Side-chain recognition between a minibinder and a VRR-NUC domain protein

A binder to this site on a VRR-NUC domain protein from Negativicutes must cover nonpolar side chains while satisfying the polar groups around them. A target helix presents valine and isoleucine among charged residues, and a neighbouring strand offers a tyrosine ring and backbone groups available for hydrogen bonding. An 88-residue minibinder meets this surface mainly with its first and third helices.

Target sequence: MALERNIERKLVSGVKAMGGIAYKWVSPGNTGVPDRIVIFPDGKIEFVELKTETNKPTPLQTAQMKRLQHMNCVVYVLRGETAVNEYLDVHSIRLGVEWKP

Starting binder sequence: SMLKELVEELLSLFSALTIGTMPAVDVMKKATKLQKKINAQYAKSKREGDKIAAKRSKLLQKLIKFFMKKTRKQMTVEAIEAGLIPNN

Modelled complex:
Amino acid sequence: MALERNIERKLVSGVKAMGGIAYKWVSPGNTGVPDRIVIFPDGKIEFVELKTETNKPTPLQTAQMKRLQHMNCVVYVLRGETAVNEYLDVHSIRLGVEWKP
Amino acid sequence: SMLKELVEELLSLFSALTIGTMPAVDVMKKATKLQKKINAQYAKSKREGDKIAAKRSKLLQKLIKFFMKKTRKQMTVEAIEAGLIPNN
């Protein structure tokens, strides 16, 4: 099973456990947009790029993420399962809900 | 609330470090200040007997510690790239 696919499943299920959704999205003609739009039940919307520990965003991905950040969007690069756990834990504290059994 | 503000501050540092919009040494300075605020919140929650706030503050202590470890690794990467230390 691919490591990146495991990381992706953890993000999706953890966000869902907190009442949110992590949509996979594409923007035709705009290569390199972040993997996911993450929406939380209090209306917070964030962009998330998922990578393994050994990978980093491509220059095109980095350009897209910096463009979004310049427009005051919240963007993260989450590298590896531990980074996803940390991301989910911080939001669980913010929302006052649990995401782990 | 104080916990919400601490969380938003940590999320901001997560973003700054992972995108690379702030030098890791500067992220570490801010994380150190944030850690002090988190430690104070944990102590306050324990003194007041607020079990829910204490549990959440303790988790946040764990998260800021782990984040600072990542930030130190990134500081080393950036020092190597800048030629301040050798890449051995």
């Amino acid at each position: 099973m691919a490591l990146e696919r495991n990381i992706e499943r953890k993000l999706v299920s953890g966000v869902k456990a907190m009442g949110g959704i992590a949509y996979k999205w594409v923007s035709p003609g705009n290569t390199g947009v972040p993997d996911r739009i993450v929406i939380f039940p209090d209306g917070k919307i964030e962009f998330v790029e998922l990578k393994t520990e050994t990978n980093k965003p491509t220059p095109l991905q980095t350009a897209q993420m910096k463009r979004l950040q310049h427009m005051n969007c919240v963007v993260y690069v989450l590298r590896g399962e531990t980074a996803v756990n940390e991301y989910l834990d911080v939001h669980s504290i913010r929302l006052g809900v649990e995401w782990k059994p | 609330s104080m916990l919400k503000e601490l969380v938003e501050e940590l999320l901001s540092l997560f973003s700054a470090l992972t995108i690379g919009t702030m030098p890791a040494v500067d992220v570490m300075k801010k994380a150190t200040k944030l850690q002090k605020k988190i430690n104070a919140q944990y102590a306050k929650s324990k003194r007041e007997g607020d079990k829910i706030a204490a549990k959440r503050s303790k988790l946040l202590q764990k998260l800021i510690k782990f984040f600072m470890k990542k930030t130190r690794k990134q500081m080393t990467v950036e020092a190597i790239e800048a030629g301040l230390i050798p890449n051995n």

All structures and changes in binding described here come from computation, not measurement. Each design makes one replacement in the parent sequence, meaning the best binder up to that point.

1. Leucine 59, which lies in the binder's third helix against target Ile93, is changed to lysine. Relative to the parent sequence, the replacement is likely beneficial for binding, and it is carried forward. Lys59 keeps the Ile93 contact and forms a salt bridge with target Asp89, while binder Ser15 gains a hydrogen bond to target Gln69. A polar tip probably suits this charged border better than leucine does.

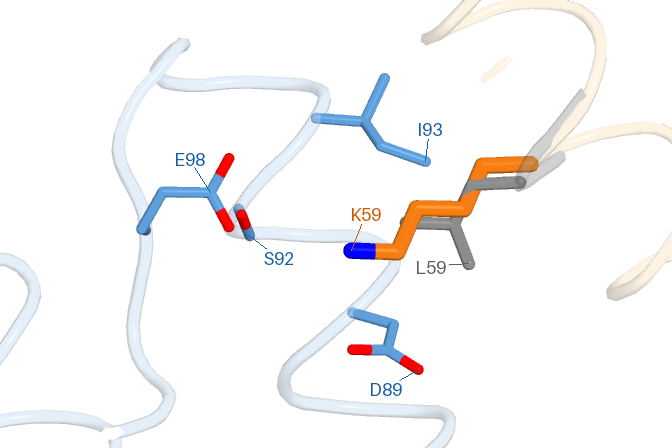
Leucine 59 (gray) to lysine (orange), with target Asp89, Ser92, Ile93 and Glu98 in blue. The close-ups each come from a single predicted structure, whose polar contacts are dashed; a bond that most other predictions lack is treated as absent in the text.

2. Phenylalanine 14, a first-helix residue touching target Tyr76, Glu86 and Val90, is changed to methionine. Carrying this replacement, the binder is greatly improved in predicted binding and becomes the parent sequence. Met14 meets target Tyr76, Tyr87 and Val90, and binder Lys59 shifts toward a salt bridge with target Glu98. The flexible chain may settle where a rigid ring fits poorly.

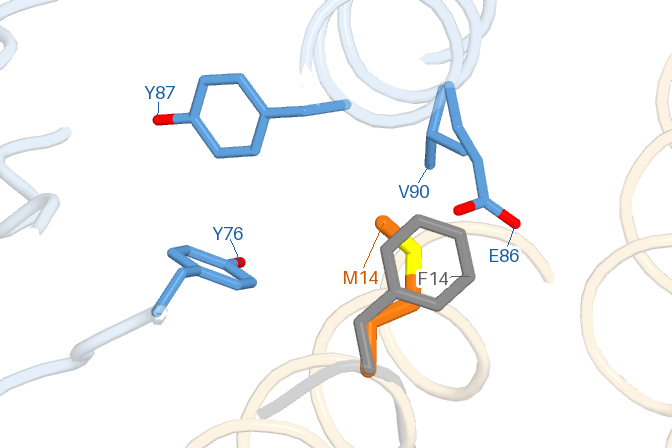
Phenylalanine 14 to methionine, with target Tyr76, Glu86, Tyr87 and Val90.

3. Phenylalanine 67, in the third helix, has no lasting contact with the target. The binder is modified by changing it to tyrosine, and predicted affinity falls sharply, so phenylalanine stays. Tyr67 likewise makes no persistent contact, and binder Lys59 switches from target Glu98 back to Asp89. These contacts do not explain so large a loss.

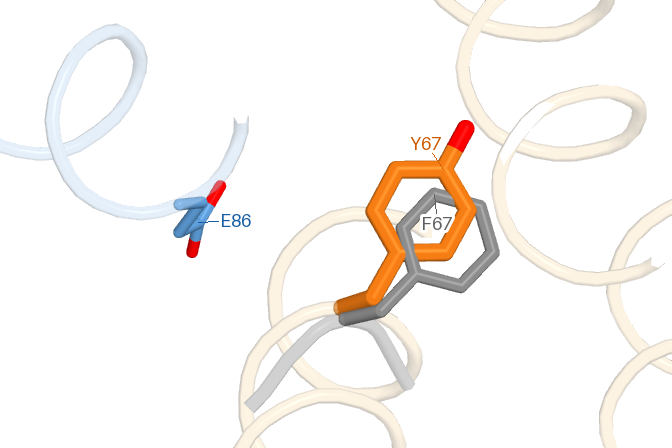
Phenylalanine 67 to tyrosine, with target Glu86.

4. Methionine 14, set among target Tyr76, Tyr87 and Val90, is changed to lysine. This is likely very detrimental to binding, and the parent sequence stands. The binder can no longer be placed reliably on the target. Lysine is also long and flexible, so the probable cost lies in burying its charge.

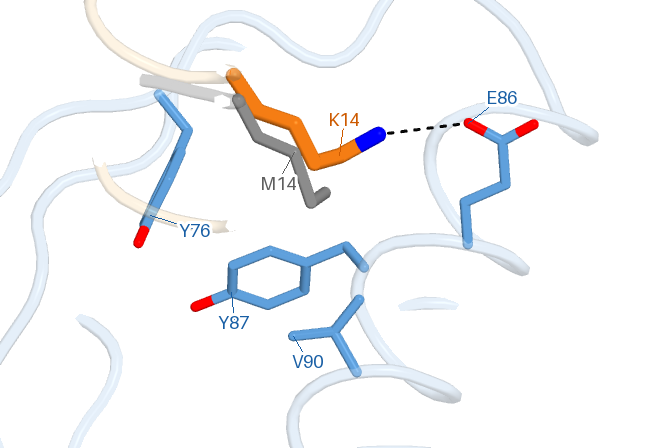
Methionine 14 to lysine, with target Tyr76, Glu86, Tyr87 and Val90.

5. Leucine 11, in the first helix, contacts target Tyr76, Val90 and His91. Carrying leucine 11 to tyrosine, the binder is predicted to be severely impaired, and the design is set aside. No dependable bound arrangement emerges, perhaps because the ring is too large for the space leucine fills.

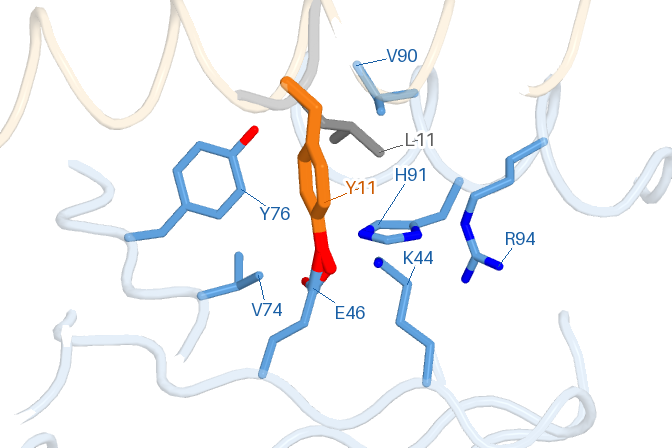
Leucine 11 to tyrosine, with target residues including Tyr76, Val90 and His91.

6. Glutamate 8, in the first helix, forms a salt bridge with target Lys44. Through glutamate 8 to proline, computed affinity falls, so glutamate is retained. Pro8 has no steady partner on the target. Besides removing the charge, proline lacks a backbone amide hydrogen and may disturb the helix.

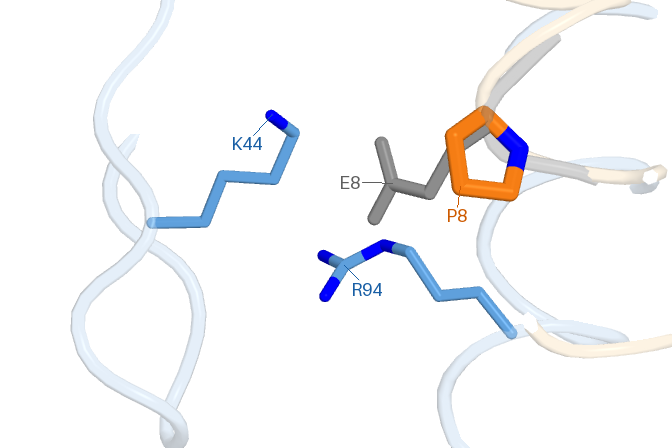
Glutamate 8 to proline, with target Lys44 and Arg94.

7. Isoleucine 19, which lies late in the first helix against target Met65, Val75 and Tyr76, is changed to tyrosine. The replacement is likely highly detrimental to binding and is not kept. The position of the bound variant is uncertain, but a long, rigid ring could plausibly crowd the target strand.

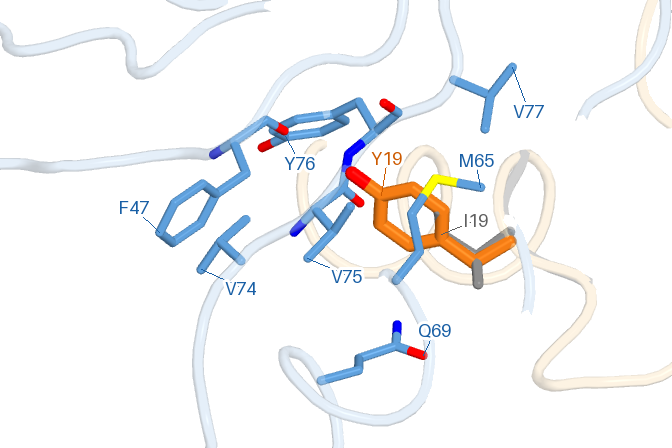
Isoleucine 19 to tyrosine, overlaid on the parent's pose, with target residues including Met65, Gln69, Val75 and Tyr76.

8. Methionine 14, in contact with target Tyr76, Tyr87 and Val90, is changed to tyrosine. With this replacement the binder is greatly impaired in modelled binding, and methionine remains. Tyr14 retains only Tyr76, and binder Thr21 parts from target Gln69. As with phenylalanine, an aromatic ring appears to be a poor shape for this recess.

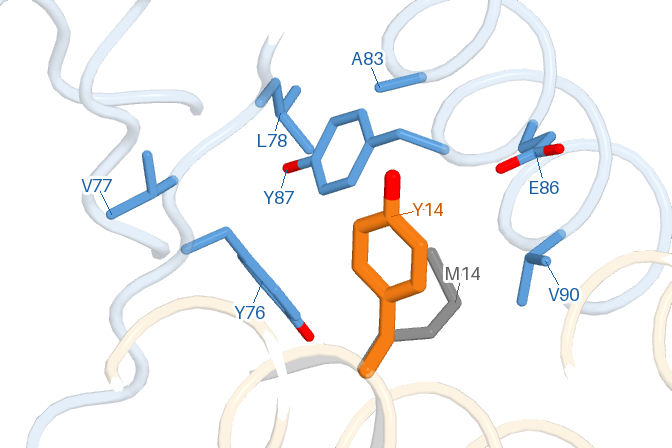
Methionine 14 to tyrosine, with target residues including Tyr76, Glu86, Tyr87 and Val90.

9. Valine 7, in the first helix, rests against target Val90, Ile93 and Arg94. The binder is modified through valine 7 to methionine, and its predicted affinity drops steeply, leaving the parent sequence in place. Met7 touches Ile93 and Arg94 but not Val90, and binder Leu60 loses target Ile93. The longer chain may wedge the surfaces apart.

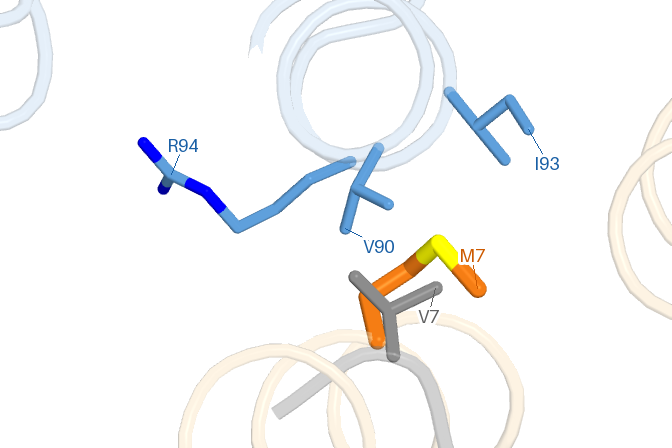
Valine 7 to methionine, with target Val90, Ile93 and Arg94.

10. Leucine 11, seated against target Tyr76, Val90 and His91, is changed to methionine. This is likely detrimental to binding and is not adopted. Met11 keeps those partners, adding contact with target Lys44 and a backbone hydrogen bond to Tyr76. However, binder Glu8 loses its salt bridge to Lys44, and binder Leu10 and Thr21 leave target Val90 and Gln69, respectively. Accommodating the extra length seems to cost more than it returns.

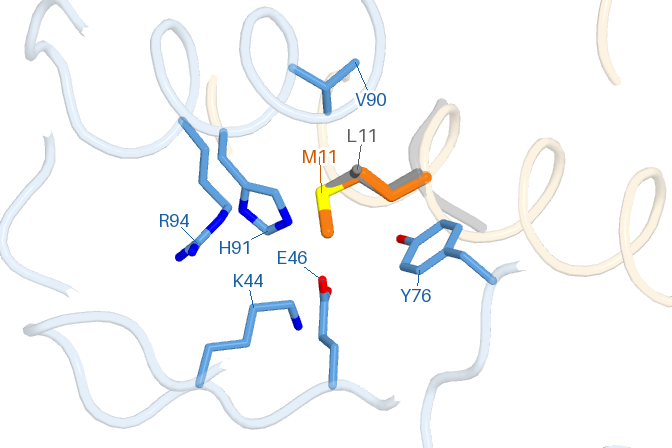
Leucine 11 to methionine, with target residues including Lys44, Tyr76, Val90 and His91.

11. Threonine 18, in the first helix, touches target Val77 and hydrogen-bonds to its backbone. Carrying threonine 18 to serine, the binder is improved in predicted binding and becomes the parent sequence. Ser18 makes the same interactions, so the contacts leave the gain unexplained. Possibly the hydroxyl approaches the strand more easily without the adjacent methyl group.

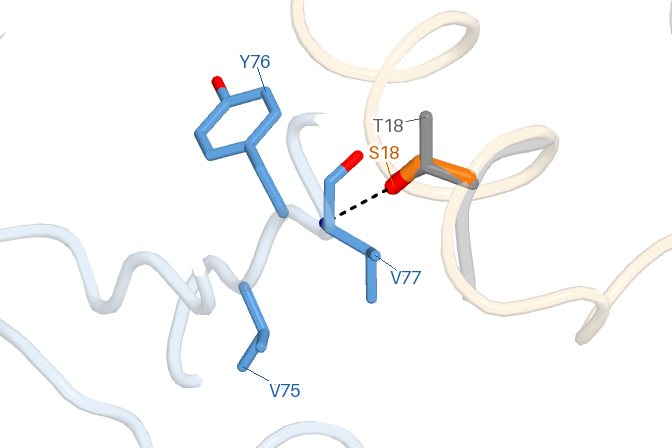
Threonine 18 to serine, with target Val75, Tyr76 and Val77.

12. Phenylalanine 66, in the third helix, lies against target Thr82 and Glu86. When it is changed to serine, computed affinity holds about steady, and the parent sequence is retained. Ser66 hydrogen-bonds to Glu86, which gains contact with binder Leu63 and loses the contact it makes with binder Met14 in the parent. The polar interaction may offset the lost ring packing.

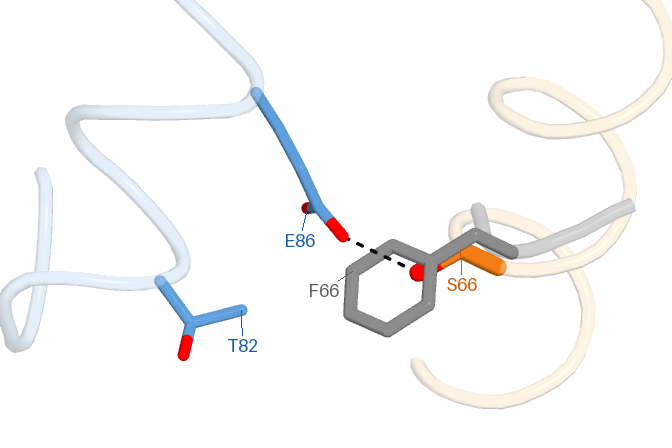
Phenylalanine 66 to serine, with target Thr82 and Glu86.

13. Lysine 59, which touches target Ile93 and pairs with target Glu98, is changed to glutamine. The replacement is likely neutral for binding, and lysine stays. Gln59 keeps the Ile93 contact without a salt bridge. This suggests that lysine's advantage over leucine owes more to its polarity than to a particular ion pair.

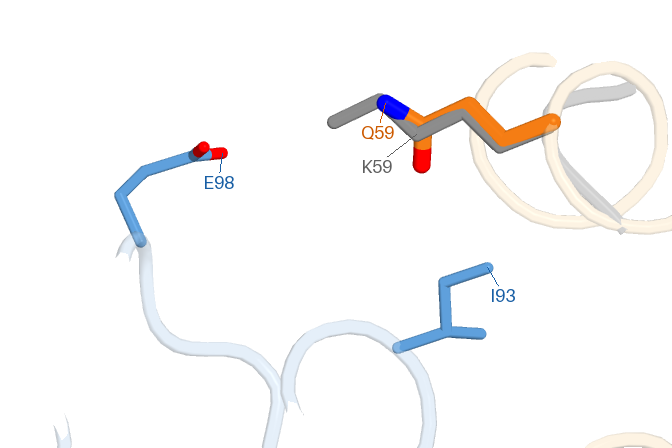
Lysine 59 to glutamine, with target Ile93 and Glu98.

14. Valine 7, beside target Val90, Ile93 and Arg94, is changed to alanine. Carrying this replacement, the binder is predicted to bind better and becomes the parent sequence. Ala7 retains Ile93 and Arg94, while binder Glu8, Ile19 and Lys59 gain contact with target Arg94, Tyr76 and Asp89, respectively. Salt bridges to target Lys44 and Glu98 disappear, as does a hydrogen bond from binder Thr21 to target Gln69. Given the result with methionine, a small residue probably lets the helix seat more closely.

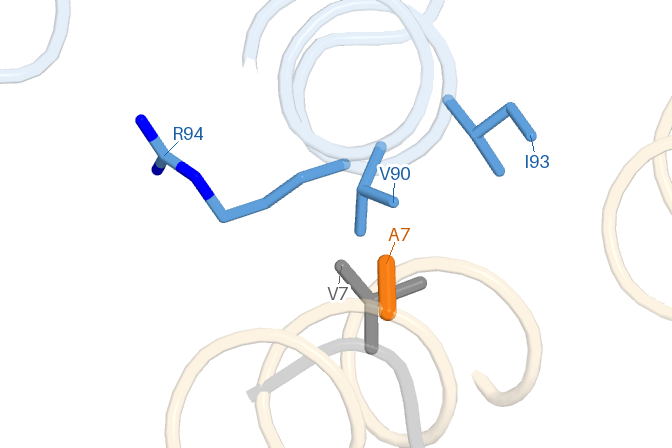
Valine 7 to alanine, with target Val90, Ile93 and Arg94.

15. Leucine 11 still contacts target Tyr76, Val90 and His91. Through leucine 11 to isoleucine, expected affinity falls, so leucine is kept. Ile11 holds the same partners and adds a backbone hydrogen bond to Tyr76. Binder Thr21 regains its bond to target Gln69, but binder Ile19 loses Tyr76. Branching next to the backbone may suit both the helix and the local packing less well.

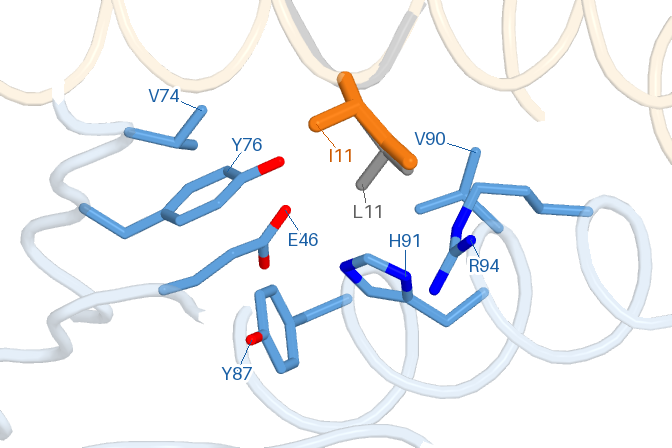
Leucine 11 to isoleucine, with target residues including Tyr76, Val90 and His91.

16. Phenylalanine 66, resting on target Thr82 and Glu86, is changed to asparagine. This is likely neutral for binding, and the parent sequence stands. Asn66 only grazes Glu86, which suggests that neither the ring nor serine's hydrogen bond contributes much here.

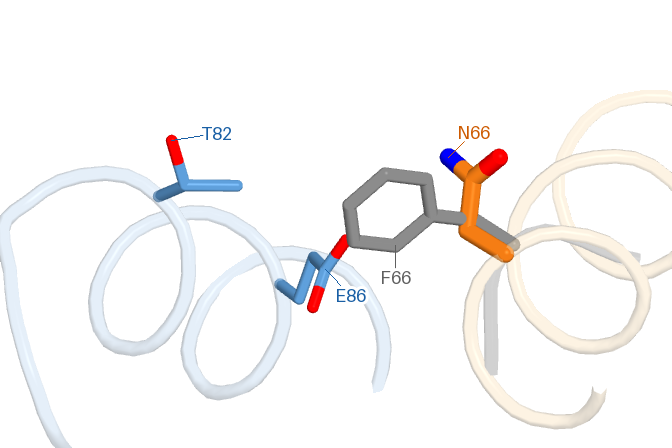
Phenylalanine 66 to asparagine, with target Thr82 and Glu86.

Design 14 ranks highest in the series. It combines valine 7 to alanine, phenylalanine 14 to methionine, threonine 18 to serine and leucine 59 to lysine. Its interface is modelled with confidence, and it is predicted to bind far better than the starting binder.

Final binder sequence: SMLKELAEELLSLMSALSIGTMPAVDVMKKATKLQKKINAQYAKSKREGDKIAAKRSKKLQKLIKFFMKKTRKQMTVEAIEAGLIPNN

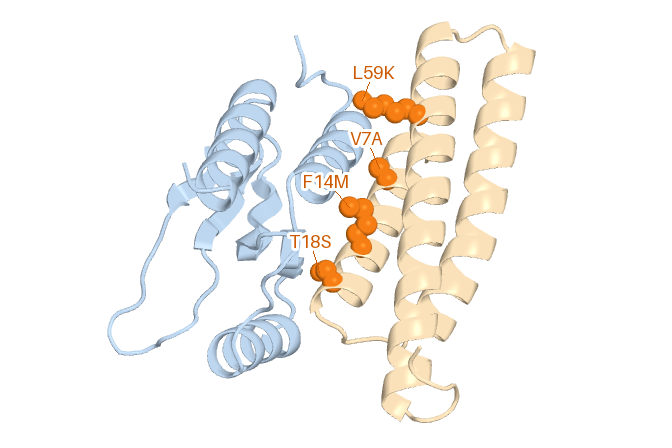
The final complex, with the target in pale blue, the binder in pale orange and the side chains that differ from the start as orange spheres.

The predictions favor a first helix whose nonaromatic side chains closely fit the surface around target Tyr76, Tyr87 and Val90. Among the residues compared, that means small alanine at binder position 7, leucine at 11, flexible methionine at 14 and isoleucine at 19. Alongside them, binder Ser15 and Ser18 hydrogen-bond to the backbone of target Val75 and Val77, with serine preferred to threonine at 18.

On the third helix, the predictions favor a long, polar residue at 59 and tolerate aromatic or small polar residues at 66. Binder Leu60 and Leu63 cover target Ile93 and Val90, while binder Arg56 bonds to the backbone of target Gly96 and binder Lys70 pairs with target Glu86, although these positions are not varied. The choices predicted to weaken binding, and so to be avoided, are added bulk at 7, proline at 8, even close relatives of leucine at 11, a ring or positive charge at 14, and tyrosine at 11, 19 or 67.